The target is an Hfq-related domain-containing protein from Nostocales.

Target sequence, possibly a single domain of the protein: MLTTEFDTSLPSIRQVQTLIKQTAVVEFKLLTGDLLTGRVIWQDPNCVCIVDENSQQTTVWKQAIAYIKSVNS

Starting minibinder, 94 residues: MSLKEIARREFKEMIELMEEAGKNKDFDEMRRVMREARDMAEELAKEDSRFDEIFRPIASYERKFNRAKSEEDKEFYASMVTESLWGVLFLLNQ

This is the structural model for those sequences.
Amino acid sequence: MLTTEFDTSLPSIRQVQTLIKQTAVVEFKLLTGDLLTGRVIWQDPNCVCIVDENSQQTTVWKQAIAYIKSVNS
Amino acid sequence: MSLKEIARREFKEMIELMEEAGKNKDFDEMRRVMREARDMAEELAKEDSRFDEIFRPIASYERKFNRAKSEEDKEFYASMVTESLWGVLFLLNQ
Repeated sequence: MLTTEFDTSLPSIRQVQTLIKQTAVVEFKLLTGDLLTGRVIWQDPNCVCIVDENSQQTTVWKQAIAYIKSVNS
Repeated sequence: MSLKEIARREFKEMIELMEEAGKNKDFDEMRRVMREARDMAEELAKEDSRFDEIFRPIASYERKFNRAKSEEDKEFYASMVTESLWGVLFLLNQ
């Protein structure tokens, strides 16, 4: 369901805020099976935007994300 | 000093101001800084298309902050603007 309102009680919003502030490299596994790797630079109620090493920005719908994994090693 | 170097300094300062205003629950200062941040993000987007998409969340969160009825909601939307300022700073450092 698409919405213009945040549910401010959801911990995932705060998790994404932390990832952006820390400039964390994150893996996004999509329901399509695709794997995207990059840093999150913004979010809205429905989307996150990831930028990769080539400065390519990809806007991903949150509903299409299976899981998010930090890549710090 | 280049425009990018000036912008980096300004966005670093705005992040610090938003964090301090958040600690003090200074909603007038939050509003002042967010307006400046939106204006600067808009100017960056005119010069560099990498900023086109990130300007919109900043403007949207500022608008929601101004319309929010509770201090909790105002604090939340201010935190979302600060989040987006970190994103702008990252793009400027690329």

All structures and binding outcomes here are computed predictions, and none has been measured in an experiment.

The first mutant puts tryptophan in place of the binder's Ser84, and it is predicted to bind far worse than the starting design, our reference. Ser84 sits on helix 4 and only grazes the target's Ile41. With tryptophan, the binder has no reliable placement on the target, which suggests that there is too little room here for a bulky double ring. Serine stays.

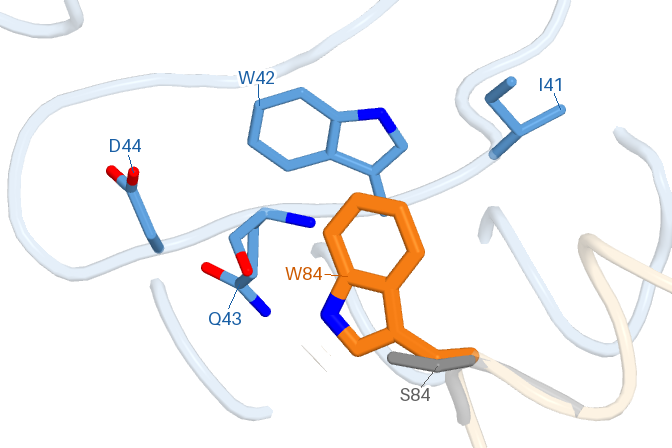
Tryptophan in place of Ser84, overlaid on the reference pose near target Ile41, Trp42, Gln43 and Asp44, with the old side chain gray, the new one orange and target residues blue. In every panel, a dashed line is a polar contact in that particular model; the text follows the consensus of the predictions, so the two can differ.

With histidine in place of Tyr61 and tyrosine in place of Met80, predicted binding strength is lower than for the reference. Tyr61, on helix 3, rests against the target's Phe6 and hydrogen-bonds to the backbone of its Gln43. Met80, on helix 4, fits among target Phe6, Ile13, Gln17 and Gln43. The mutant's pose is uncertain. A shorter ring at 61 or a stiffer side chain at 80 could each disturb this shared patch, and neither is kept.

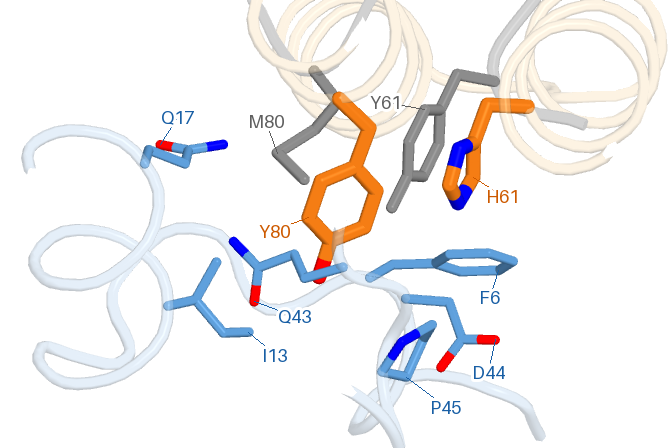
Histidine in place of Tyr61 and tyrosine in place of Met80, with target Phe6, Ile13, Gln17 and Gln43.

By the model's reckoning, valine in place of Ile54 gives a weaker binder than the reference. Ile54 reaches from helix 3 to the target's Ile41 and Trp42, two hydrophobic strand residues. Valine is one carbon smaller and may cover them less fully, although the mutant cannot be placed well enough to tell. Isoleucine remains.

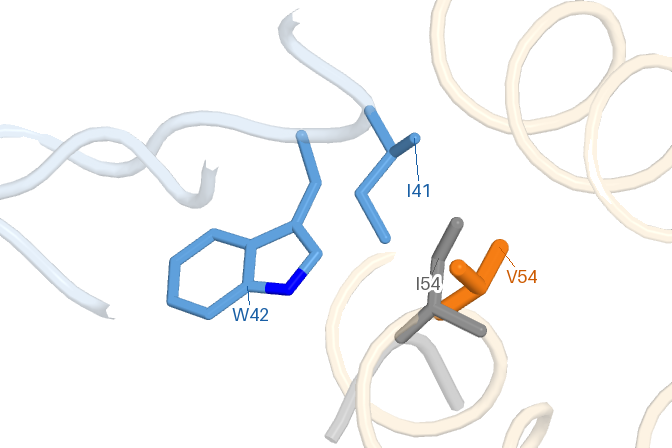
Valine in place of Ile54, beside target Ile41 and Trp42.

According to the prediction, serine in place of Gly87 makes the binder worse at holding the target. This helix 4 glycine lies just within reach of target Ile20 and Ile41, and the mutant has no dependable pose. Having no side chain may let the helix approach closely, whereas serine would push a polar hydroxyl toward two nonpolar residues. We keep glycine.

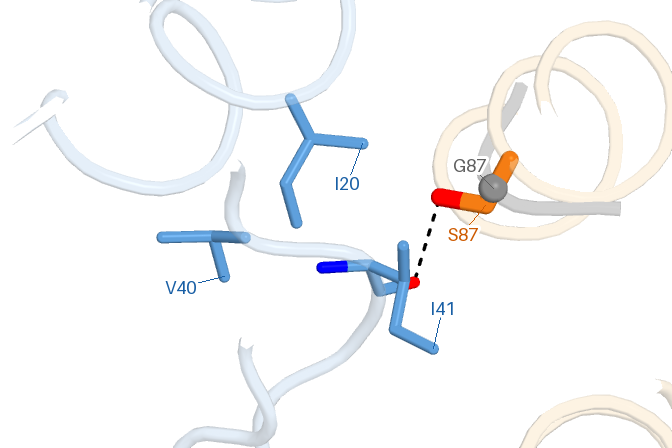
Serine in place of Gly87, near target Ile20, Val40 and Ile41.

With histidine in place of Glu83, computed affinity for the target drops sharply. Glu83 extends from helix 4 along the target's Gln17, Ile20 and Gln43, and hydrogen-bonds to that last glutamine. No clear binding arrangement emerges for histidine, whose ring probably cannot imitate a flexible chain ending in a carboxylate. The reference is unchanged.

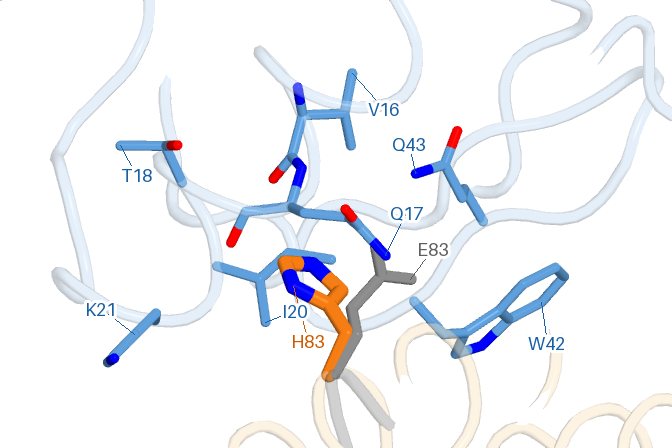
Histidine in place of Glu83, overlaid on the reference pose near target Gln17, Ile20, Lys21 and Gln43.

Threonine in place of Glu83 brings predicted binding down relative to the reference, though less steeply than histidine does. Again the pose is unresolved. Threonine can form hydrogen bonds, but it is probably too short to reach the target's Gln43 as glutamate does, and it is set aside.

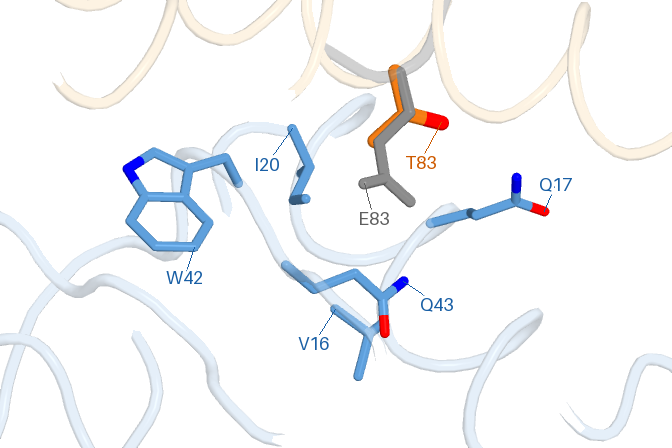
Threonine in place of Glu83, overlaid on the reference pose near target Gln17, Ile20 and Gln43.

Tyrosine in place of Glu83, compared with the reference, is predicted to be far worse. Tyrosine has both length and a hydrogen-bonding tip, yet gives no trustworthy pose. The space by target Gln17, Ile20 and Gln43 seems poorly suited to rings, so reach alone is unlikely to be enough. Glutamate stays.

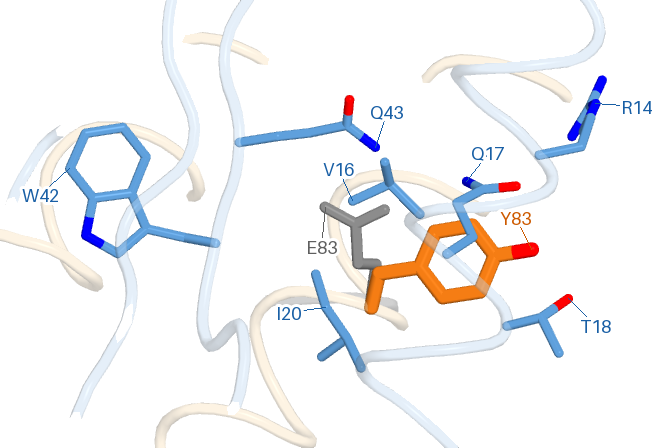
Tyrosine in place of Glu83, overlaid on the reference pose near target Arg14, Gln17, Ile20 and Gln43.

For aspartate in place of Tyr61 together with phenylalanine in place of Tyr77, modelled binding strength is much lower than for the reference. The mutant cannot be positioned with confidence. Aspartate removes the ring that meets target Phe6 and is probably too short for the hydrogen bond to the target's Gln43 backbone. Tyr77, on helix 4, has no consistent target contact, so position 61 is the likelier cause, though the pair does not isolate it. Both mutations are dropped.

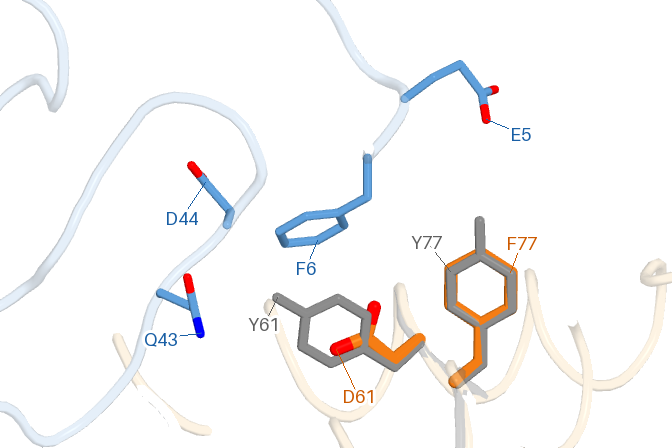
Aspartate in place of Tyr61 and phenylalanine in place of Tyr77, overlaid on the reference pose near target Glu5, Phe6, Gln43 and Asp44.

By the model's reckoning, tyrosine in place of Trp86 makes a stronger binder than the reference. Either ring at this helix 4 position lies against the target's Lys21, whose long hydrocarbon stem suits an aromatic face. Meanwhile, the salt bridge from binder Glu19 to that lysine disappears, so the contacts do not readily explain the gain. This mutant becomes the reference.

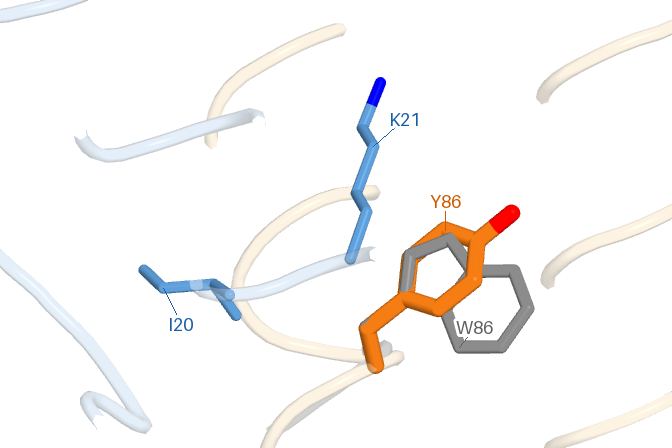
Tyrosine in place of Trp86, beside target Ile20 and Lys21.

Phenylalanine in place of both Tyr86 and Leu91 is predicted to make the binder worse at holding the target. Phe86 still leans on target Lys21. Farther along helix 4, Phe91 gives up leucine's packing against target Ile41 and merely brushes target Gln57. Binder Arg50 also loses its backbone hydrogen bond with that glutamine, and binder Glu53 and Ile54 come away from target Trp42. The larger side chain at 91 may be shifting helix 3, although the missing hydroxyl at 86 could also matter. Neither is adopted.

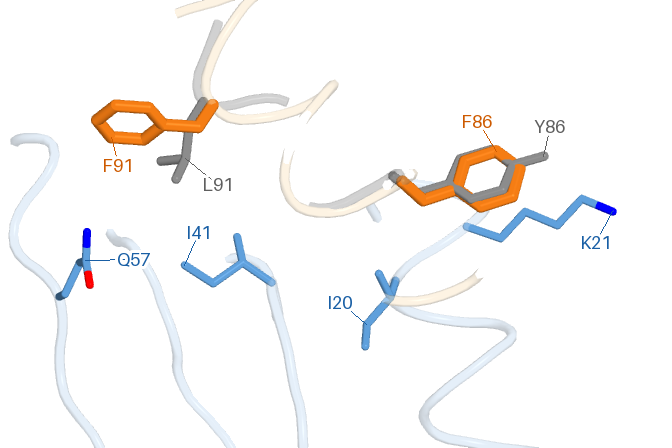
Phenylalanine in place of Tyr86 and of Leu91, with target Ile20, Lys21, Ile41 and Gln57.

With valine in place of Ile54, now in the Tyr86 background, expected affinity goes down. Valine keeps the contact with target Trp42 but loses the one with target Ile41. Binder Glu53 gains a backbone hydrogen bond with the tryptophan, which apparently does not make up for the reduced packing. Isoleucine is retained.

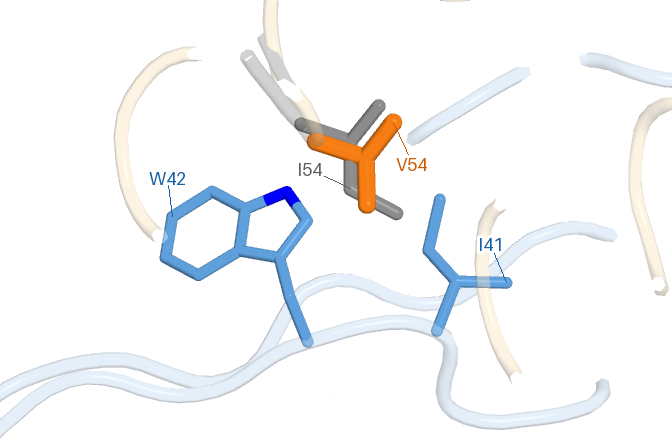
Valine in place of Ile54, with target Ile41 and Trp42.

Threonine in place of Ser84 takes predicted binding up relative to the reference. Both side chains only skim the target's Ile41 and Trp42, but the neighbouring binder residue Glu83 gains a hydrogen bond to target Gln17. One added methyl group may subtly adjust the fit in a space that seems too tight for tryptophan. The reference now carries Thr84 as well as Tyr86.

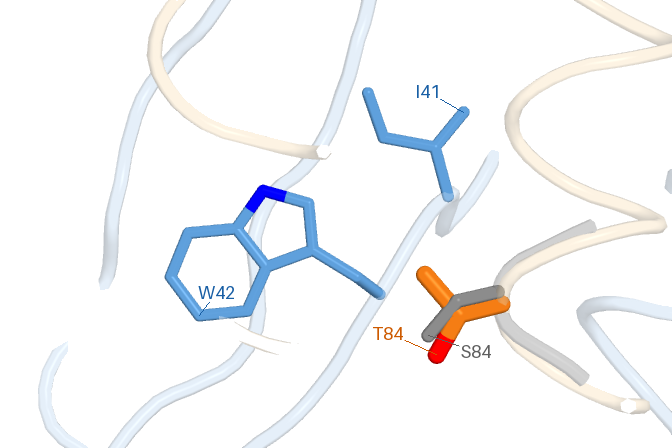
Threonine in place of Ser84, near target Ile41 and Trp42.

For aspartate in place of Glu83, computed binding strength is far below that of the reference. Glutamate now hydrogen-bonds to target Gln17 and Gln43 and lies against both, as well as target Ile20. Aspartate retains only the interactions with Gln17. Because the charge is the same and the chain is one carbon shorter, the loss points to reach as a requirement here. Glutamate stays.

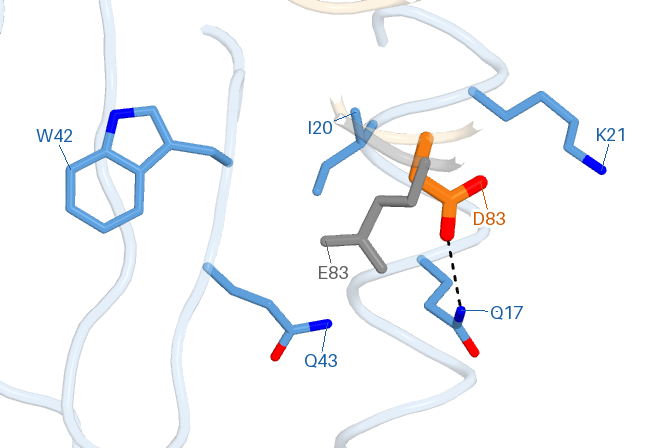
Aspartate in place of Glu83, among target Gln17, Ile20, Lys21 and Gln43.

Histidine in place of Leu91 gives, by the model's reckoning, a much weaker binder than the reference. Leucine makes a hydrophobic contact with the target's Ile41, while the mutant finds no convincing pose. Histidine is more polar and also flat. Together with the earlier mutant containing Phe91, this suggests a preference for an aliphatic side chain, and leucine is kept.

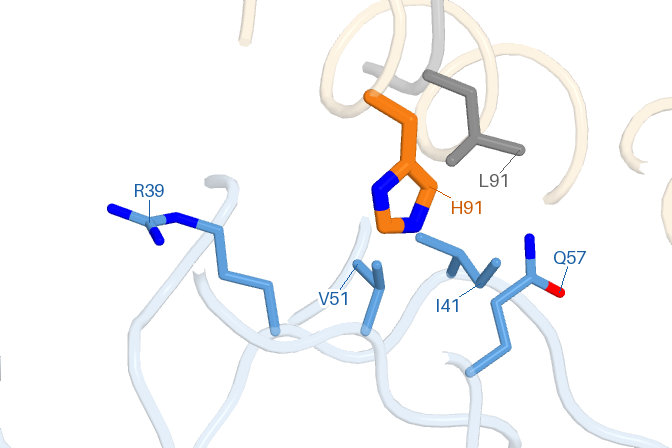
Histidine in place of Leu91, overlaid on the reference pose near target Arg39, Ile41, Val51 and Gln57.

According to the prediction, glutamine in place of Met80 leaves the binder far worse at holding the target. Methionine nestles against target Phe6 and Ile13, alongside Gln17 and Gln43, and without it the complex is poorly defined. Glutamine is similar in length, so the likely cost is burying a polar amide against nonpolar side chains. Methionine remains.

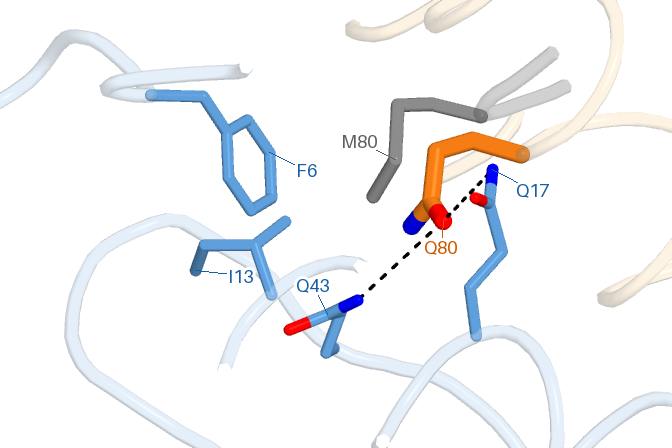
Glutamine in place of Met80, among target Phe6, Ile13, Gln17 and Gln43.

With valine in place of Ile54, this time alongside Thr84 and Tyr86, predicted affinity falls steeply. Here valine holds target Ile41 and loses target Trp42. Binder Glu53 gains a backbone hydrogen bond with that tryptophan and a contact with target Gln57, but binder Glu83 and Phe90 lose their packing against target Gln43 and Thr23, respectively. Valine appears able to cover only one of the two residues that isoleucine spans, and it is not carried forward.

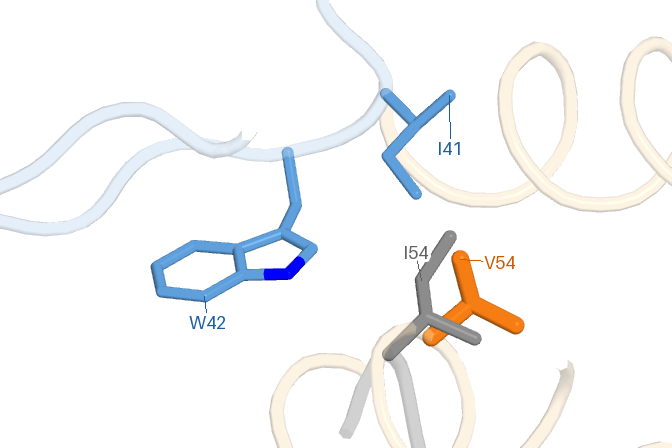
Valine in place of Ile54, next to target Ile41 and Trp42.

Glutamine in place of Tyr86 sends modelled binding far below the reference. The ring that covers target Lys21 is gone, and the binder's placement becomes uncertain. Tryptophan, tyrosine and phenylalanine all make that contact, so a broad aromatic face probably supplies something a flexible amide cannot. Tyrosine stays.

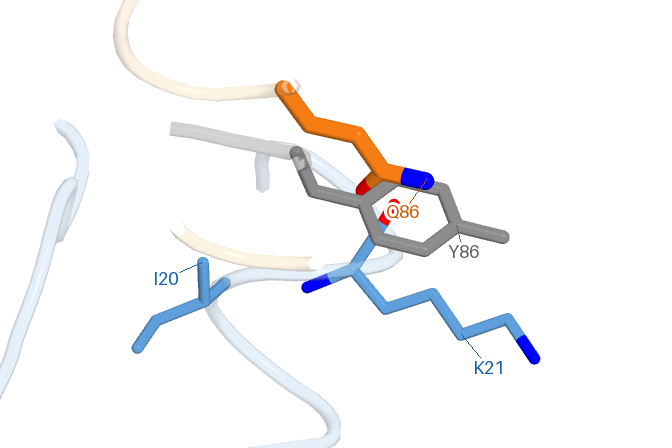
Glutamine in place of Tyr86, beside target Ile20 and Lys21.

Lysine in place of Arg50 with valine in place of Phe90, compared with the reference, is predicted to be better. On helix 3, Lys50 preserves both the positive charge and the backbone hydrogen bond with target Gln57. On helix 4, Val90 still meets target Thr23 and Arg39, but exchanges target Val51 for Ile41. Nearby, binder Ser79 gains a backbone hydrogen bond with target Gln17, binder Glu83 reaches target Lys21, and binder Tyr86 reaches target Ile20. A smaller residue at 90 may let helix 4 settle closer, but neither mutation can be credited alone. Both are kept.

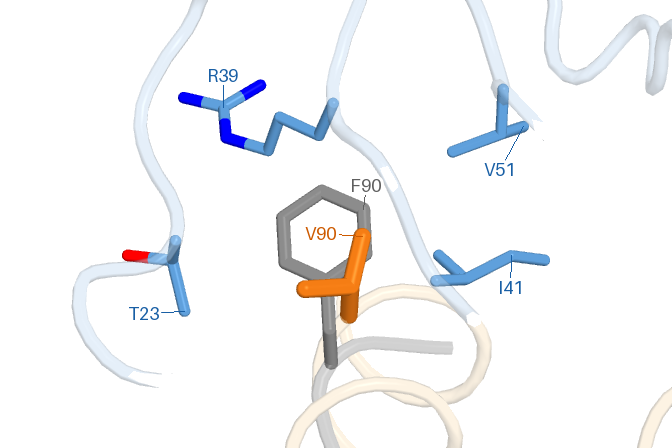
Lysine in place of Arg50 and valine in place of Phe90, in a close-up of position 90 alone with target Thr23, Arg39, Ile41 and Val51.

This last mutant is the best design overall, differing from the start by Lys50, Thr84, Tyr86 and Val90. It is predicted to bind far better than the starting design, and its interface is modelled with confidence.

Final sequence: MSLKEIARREFKEMIELMEEAGKNKDFDEMRRVMREARDMAEELAKEDSKFDEIFRPIASYERKFNRAKSEEDKEFYASMVTETLYGVLVLLNQ

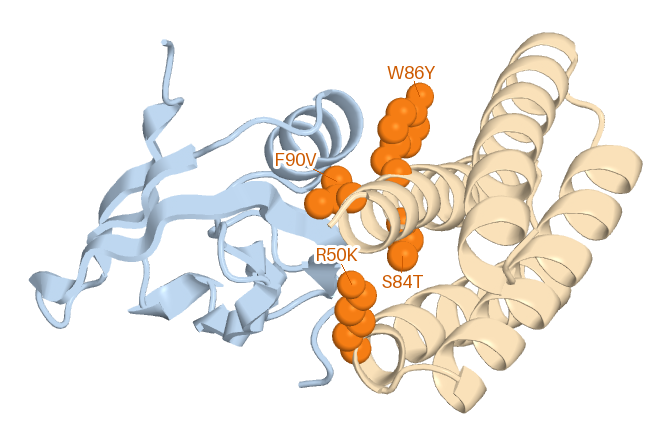
The whole final complex, with the target pale blue, the binder pale orange and the side chains that differ from the start as orange spheres.

For this target, the predictions favor a binder whose helices 3 and 4 cover two hydrophobic patches with closely fitted side chains. At the target's Ile41 and Trp42, they favor isoleucine at binder position 54, spanning both, and leucine at 91 against the target isoleucine. At the target's Phe6 and Ile13, they favor flexible, nonpolar methionine at 80. Tyrosine at 61 adds packing and a hydrogen bond to the target backbone, though it is changed only in paired mutations.

Along helix 4, the predictions favor glutamate at 83, long enough to bridge target Gln17 and Gln43, and an aromatic ring at 86, preferably tyrosine, against target Ile20 and Lys21. Small residues suit the positions that pass near target Ile41: threonine at 84 and glycine at 87. Valine at 90 is favored in combination with lysine at 50.

The changes to avoid, on these predictions, are shortening 54 or 83, placing rings at 83, 84 or 91, and introducing glutamine at 80 or 86 or serine at 87. Even a conservative mutation deserves care, since a single carbon at 54, 83 or 84 changes the predicted binding.